Q: A charged glutamate sits among the mostly hydrophobic residues of a helix at this site. It belongs to a low-complexity protein from unclassified Lentisphaerota, possibly a single domain of it.

The target: MPEMKQSKMFHFLRDGKIEDFNRELQRGTAVDLENADLRGVDLRGCNLKGVSLKGAYMSYTDLRGLDLRFSNLEGASIKSAKISGAYFPENIMPEEILMSVTQGTRMRTVKHHVYEEKGKEQ

The starting nanobody: QVQLVESGGRLVQTGGSLRLSCAASGDIHGSMVIGWFRQAPGKEREFVAAISRSGDRTYYADSVAGRFTISRDNAKNTVALQMNSLKPEDTAIYYCAALGMSPHHPDDVYWGQGTQVTVSS

Co-folded model of the target and the binder:
Amino acid sequence: MPEMKQSKMFHFLRDGKIEDFNRELQRGTAVDLENADLRGVDLRGCNLKGVSLKGAYMSYTDLRGLDLRFSNLEGASIKSAKISGAYFPENIMPEEILMSVTQGTRMRTVKHHVYEEKGKEQ
Amino acid sequence: QVQLVESGGRLVQTGGSLRLSCAASGDIHGSMVIGWFRQAPGKEREFVAAISRSGDRTYYADSVAGRFTISRDNAKNTVALQMNSLKPEDTAIYYCAALGMSPHHPDDVYWGQGTQVTVSS
Repeated sequence: MPEMKQSKMFHFLRDGKIEDFNRELQRGTAVDLENADLRGVDLRGCNLKGVSLKGAYMSYTDLRGLDLRFSNLEGASIKSAKISGAYFPENIMPEEILMSVTQGTRMRTVKHHVYEEKGKEQ
Repeated sequence: QVQLVESGGRLVQTGGSLRLSCAASGDIHGSMVIGWFRQAPGKEREFVAAISRSGDRTYYADSVAGRFTISRDNAKNTVALQMNSLKPEDTAIYYCAALGMSPHHPDDVYWGQGTQVTVSS
């Protein structure tokens, strides 16, 4: 269930105030974006280092060029998002990205174990 | 830029088998993930199967698990979908799609034009 968070930090993103978001993040302001409704939001230029996006709804979201390597993306969905040039965490396999961007599946993380034929559930 | 061309779609009887092929050409690099998708008339496109660059990870939709097998030949830049025990509900246009990871980030998703599979009762 996408959450419309009440925090100022969330509303900065919804309102396109990316510089304000980054400034407050730099000041150490707490950020809760887990399960957040970020559908259709333009996040370009946003600093998300160390920010969890677990379960976040990011369909049609503009993620181009973002550095997401240090964000938690477990369970996030990115159907029809613009993703070219974004850096994804290494614990999300590229096939999870393909399935999520095309179909909106929730991305799963891995722990270096790779199953061949019958190792993976959906 | 990557180009994908599907082939092998045709009419088959229920219970029959069919092998689809997806040939990739153009600016191919070794990070490419390829998947199969299908769209039946009046329905949204749905995921069928995907395979990792190395071929060591495979993924299947529940509706095709155990009946379809995805494989790839990196020397030929092709991905195949072996479809066994076909049912009328497998009737659809089948598309291949690819995602390149170069080197630490995705490119755009590339789509083929599709190949028609029709399963008659």

How do they meet?

A: All structures and binding effects here are computed, not measured. With each chain numbered sequentially, that glutamate is the target's Glu95, which forms a salt bridge with binder Arg57 and a hydrogen bond with binder Tyr59. Framework residues Phe37, Phe47 and Trp111 cover the helix around target Met99, Thr102 and Gln103, while CDR3 reaches the target loop from Ile83 to Phe88.

Q: The first step combines I34M and L99W. Binder Ile34 grazes target Leu98, and binder Leu99, in CDR3, rests against Ile97 and Leu98. Is predicted binding preserved, improved or reduced?

A: Greatly reduced, with no reliable pose. Tryptophan may be too bulky for this hydrophobic patch, but the two substitutions cannot be judged separately.

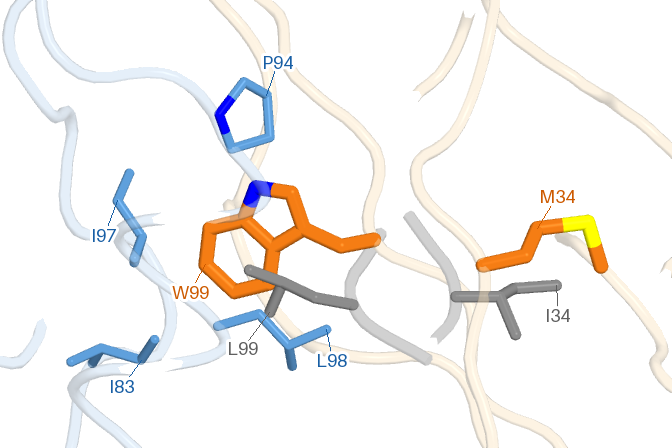
L99W and I34M near target Pro94, Ile97 and Leu98, with old side chains gray, new ones orange and target residues blue. Here and below, any dashes link polar atoms that lie close in one sampled model; a bond that most other predictions lack is treated as absent in the text.

Q: Asp107, in CDR3, only brushes target Ser84. What is the predicted consequence of D107R?

A: Decline, and a steep one. The binder has no dependable placement. So faint a contact hardly explains this; perhaps reversing the charge disturbs CDR3 itself.

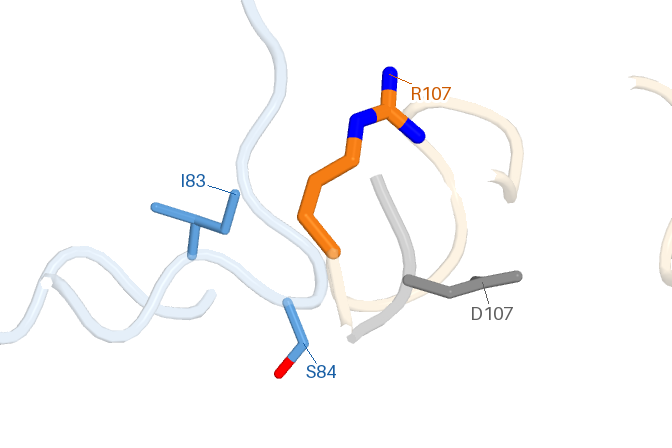
D107R laid onto the earlier pose, beside target Ile83 and Ser84.

Q: Now A97I with H104T, both in CDR3. Ala97 just reaches target Leu98, and His104 lies against target Tyr87. Is this bad news for binding?

A: Yes, predicted binding suffers badly, and the pose becomes uncertain. Crowding at the base of CDR3 or a lost ring contact could be responsible.

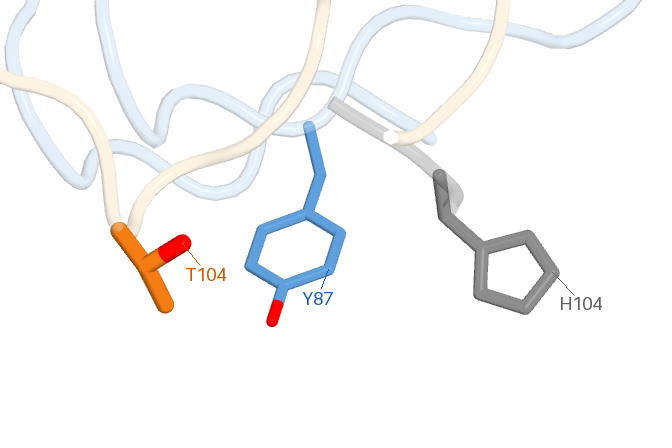
H104T laid onto the earlier pose, near target Tyr87.

Q: Binder Asp108 also skims target Ser84. Does D108G preserve, improve or reduce modelled binding?

A: It reduces it, leaving no trustworthy pose. Glycine may make CDR3 too flexible, though the contacts offer little explanation.

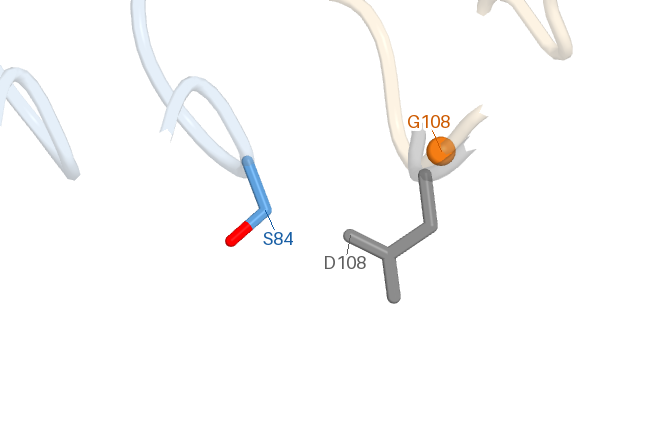
D108G beside target Ser84.

Q: Val109, in CDR3, sits against target Leu98 and Thr102. A verdict on the expected effect of V109K?

A: Decline, by a wide margin. No clear pose emerges, plausibly because a long, charged side chain fits poorly where a compact hydrophobic one met the helix.

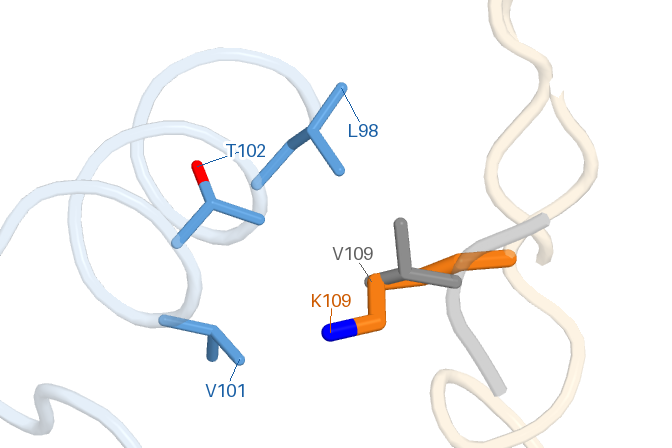
V109K with target Leu98, Val101 and Thr102.

Q: His29, in CDR1, has no lasting contact with the target. Is H29F bad news?

A: No, predicted binding rises, and this becomes the current lead. Phe29 makes no steady contact either. Binder Ser52 now touches target Glu95 while Arg57 loses its packing there, but these shifts don't explain the gain, which is presumably indirect.

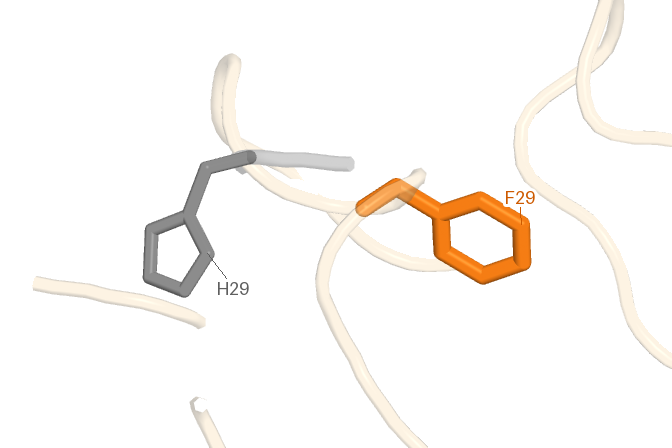
H29F, with the old binder laid onto the new pose and no target residue close enough to draw.

Q: Onto that lead go V33W and L99S. Val33, in CDR1, meets target Pro94, Glu95 and Leu98, and Leu99 still covers Ile97 and Leu98. Preserved, improved or reduced?

A: Sharply reduced in the prediction, with no convincing pose. Tryptophan could crowd the helix, serine could leave its hydrophobic face uncovered, or both.

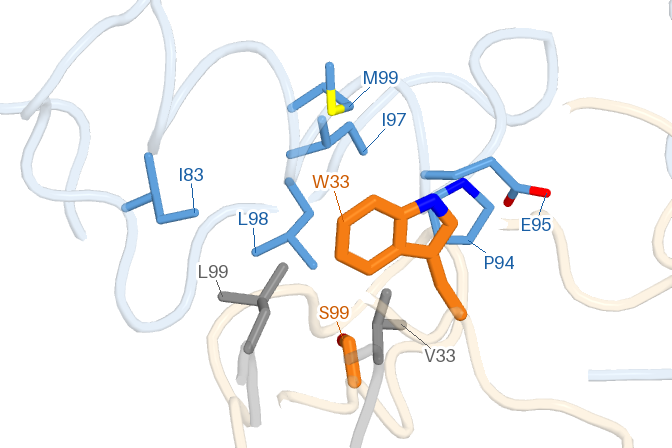
V33W and L99S near target Pro94, Glu95, Ile97 and Leu98.

Q: The next step pairs Y59M with P106V. Tyr59, in CDR2, hydrogen-bonds to target Glu95 and lies against it and Met99. Pro106, in CDR3, contacts target Ile83 and Phe88 and shares a backbone hydrogen bond with Gly85. The predicted result?

A: Improvement, a large one, so both substitutions join the current lead. Met59 touches Glu95 without the hydrogen bond. Val106 keeps proline's contacts and adds packing and a backbone hydrogen bond with target Ala86. Unlike proline, valine has a backbone NH to donate, which may help it pair with the target loop. Binder His104 also leaves Tyr87. This step alone cannot apportion the credit.

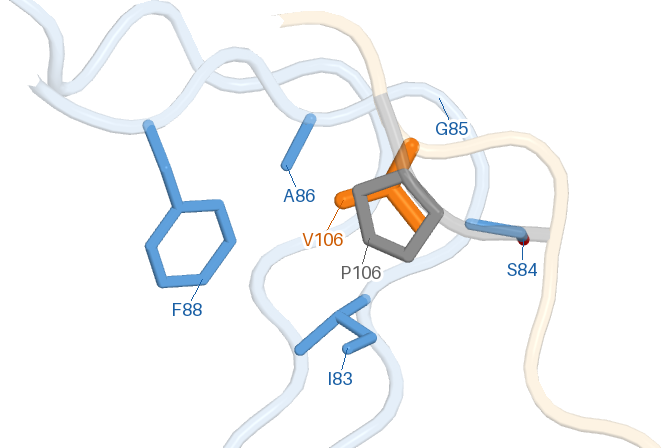
P106V with target Ile83, Gly85, Ala86 and Phe88.

Q: His104 now lies against target Arg69 and Glu90, with a backbone hydrogen bond to Phe88. Is H104M bad news?

A: No, it's neutral: predicted binding hardly moves, and the lead stays. Methionine keeps the same contacts, suggesting that the histidine ring is dispensable here.

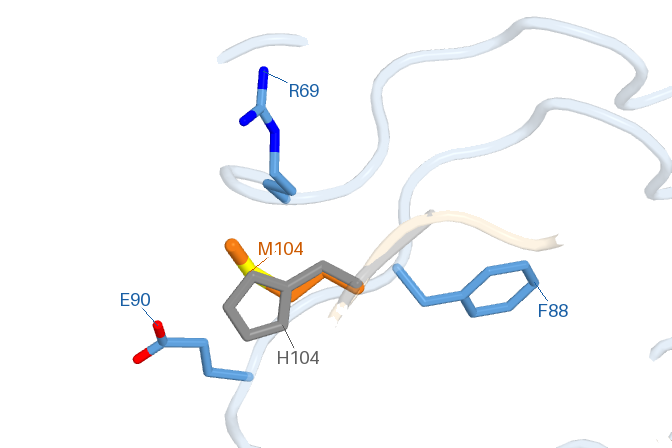
H104M with target Arg69, Phe88 and Glu90.

Q: Binder Met59 rests on target Glu95. Where does M59N leave computed binding: preserved, improved or reduced?

A: Preserved, so the lead keeps methionine. Asn59 has no steady target contact, which implies that methionine's packing adds little and hints that Val106 drove the earlier gain.

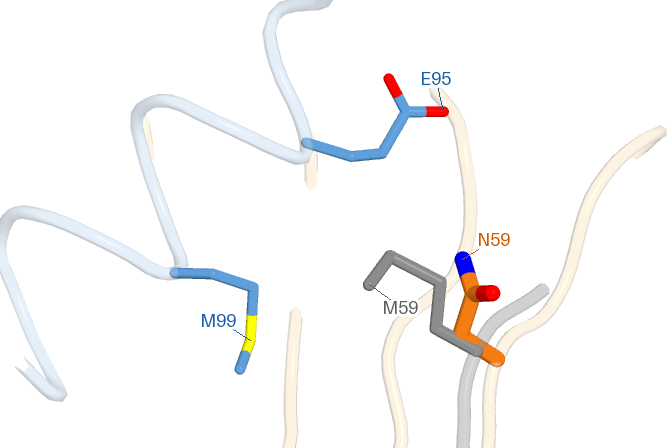
M59N near target Glu95 and Met99.

Q: Val106 nestles against target Ile83, Ala86 and Phe88, backbone-bonded to Gly85 and Ala86. What verdict describes the prediction for V106T?

A: Decline, a severe one. Threonine keeps those backbone bonds and even adds hydrogen bonds to the backbone of Ile83 and Ala86. However, its packing on Ala86 goes, as do binder Leu99's contact with Pro94 and Val109's with Ile83. The two side chains have similar shapes, so the likely cost is burying a hydroxyl in hydrophobic surroundings.

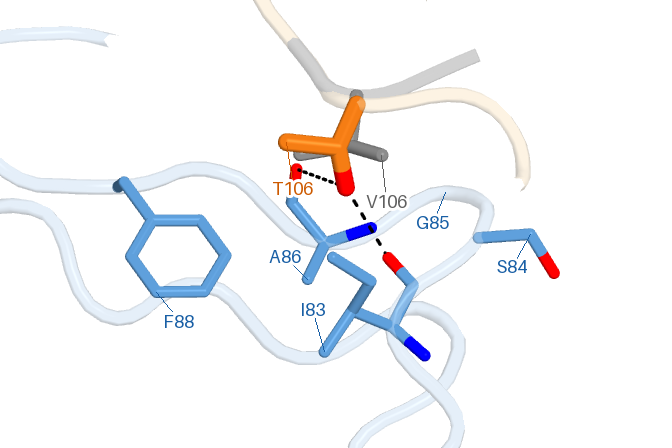
V106T with target Ile83, Gly85, Ala86 and Phe88.

Q: Back to binder Val33, against target Pro94, Glu95 and Leu98. Is V33N bad news?

A: Yes, binding is expected to suffer. Asn33 holds on to Pro94 alone. A compact nonpolar side chain seems to suit this part of the helix better than a polar amide.

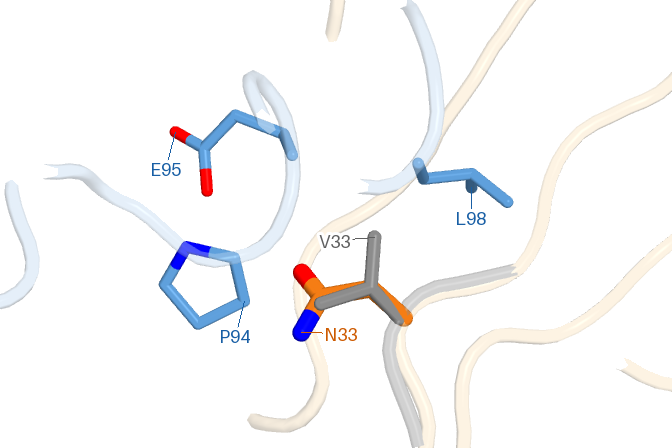
V33N with target Pro94, Glu95 and Leu98.

Q: The lead still has His104, touching target Arg69 and Glu90 and backbone-bonded to Phe88. Does H104R preserve, improve or reduce predicted binding?

A: It improves it, and Arg104 enters the current lead. Arginine loses Arg69 but keeps the other contacts and adds hydrogen bonds to the backbone of target Phe88, Pro89 and Ile92. Its long reach and guanidinium group probably let it satisfy backbone carbonyls, which methionine's side chain cannot do.

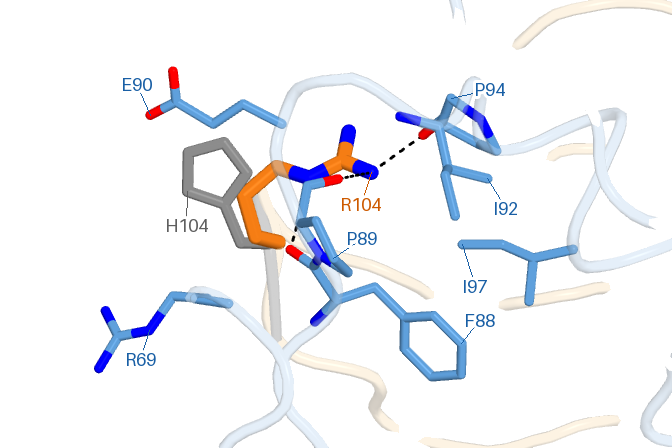
H104R with target Phe88, Pro89, Glu90 and Ile92.

Q: Neighbouring His105 hydrogen-bonds to the backbone of target Gly85 and leans on Gly85 and Tyr87. The modelled effect of H105R?

A: None, so histidine stays. Arginine retains the packing but drops the hydrogen bond, and binder Met101 loses touch with target Phe88. Apparently either side chain covers this spot adequately.

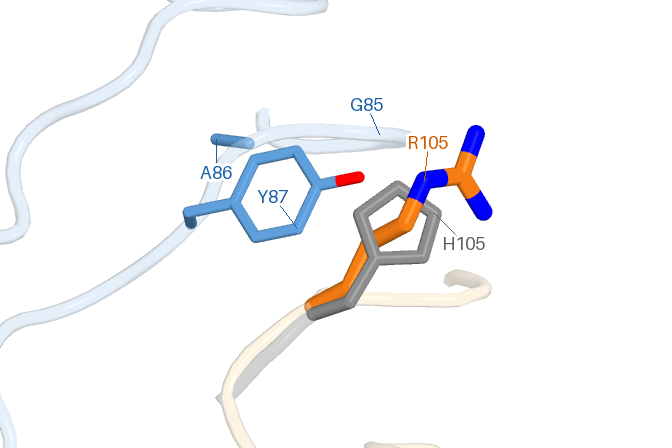
H105R with target Gly85, Ala86 and Tyr87.

Q: In this lead, Val106 contacts target Ile83 and Phe88 and keeps its backbone bonds to Gly85 and Ala86. Is V106N bad news?

A: Yes, predicted binding falls heavily, and no credible pose remains. As with threonine, a polar group seems unwelcome between these hydrophobic residues.

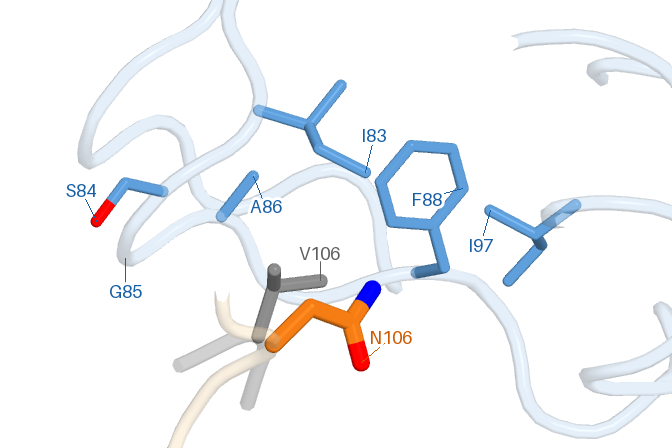
V106N with target Ile83, Gly85, Ala86 and Phe88.

Q: Which design comes out best overall?

A: The one carrying H29F, Y59M, H104R and P106V. It is predicted to bind far better than the start, with a confidently modelled interface.

Its sequence: QVQLVESGGRLVQTGGSLRLSCAASGDIFGSMVIGWFRQAPGKEREFVAAISRSGDRTMYADSVAGRFTISRDNAKNTVALQMNSLKPEDTAIYYCAALGMSPRHVDDVYWGQGTQVTVSS

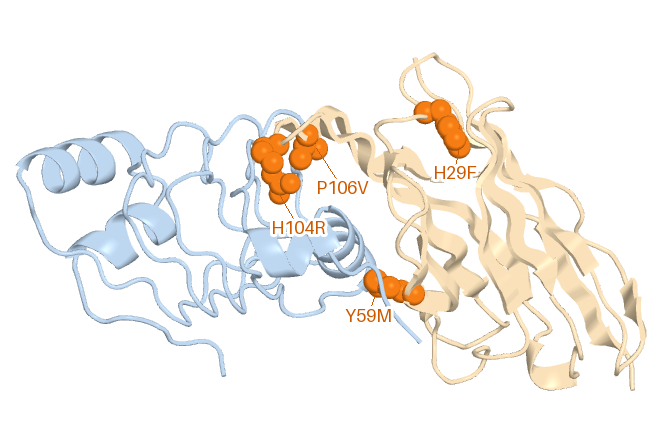
The final complex, with the target pale blue, the binder pale orange and side chains that differ from the start as orange spheres.

Q: What does this target want from a binder?

A: The predictions favor a CDR3 that hydrogen-bonds to the target loop's backbone, with valine at binder position 106 against Ile83 and Phe88, and arginine at 104 reaching Phe88, Pro89 and Ile92. On the helix, they favor modestly sized hydrophobic residues at binder positions 33, 99 and 109, although Leu99 is only ever changed alongside another residue. Binder Met101, the aromatic framework residues and Arg57's salt bridge to Glu95 complete the interface but go untested. Phe29 seems to help indirectly, while positions 59 and 105 tolerate the alternatives tried.

The predictions argue against polar side chains at 33 and 106, lysine at 109, and replacing Asp107 with arginine or Asp108 with glycine. Extra hydrogen bonds do not appear to repay putting a polar group in a hydrophobic spot.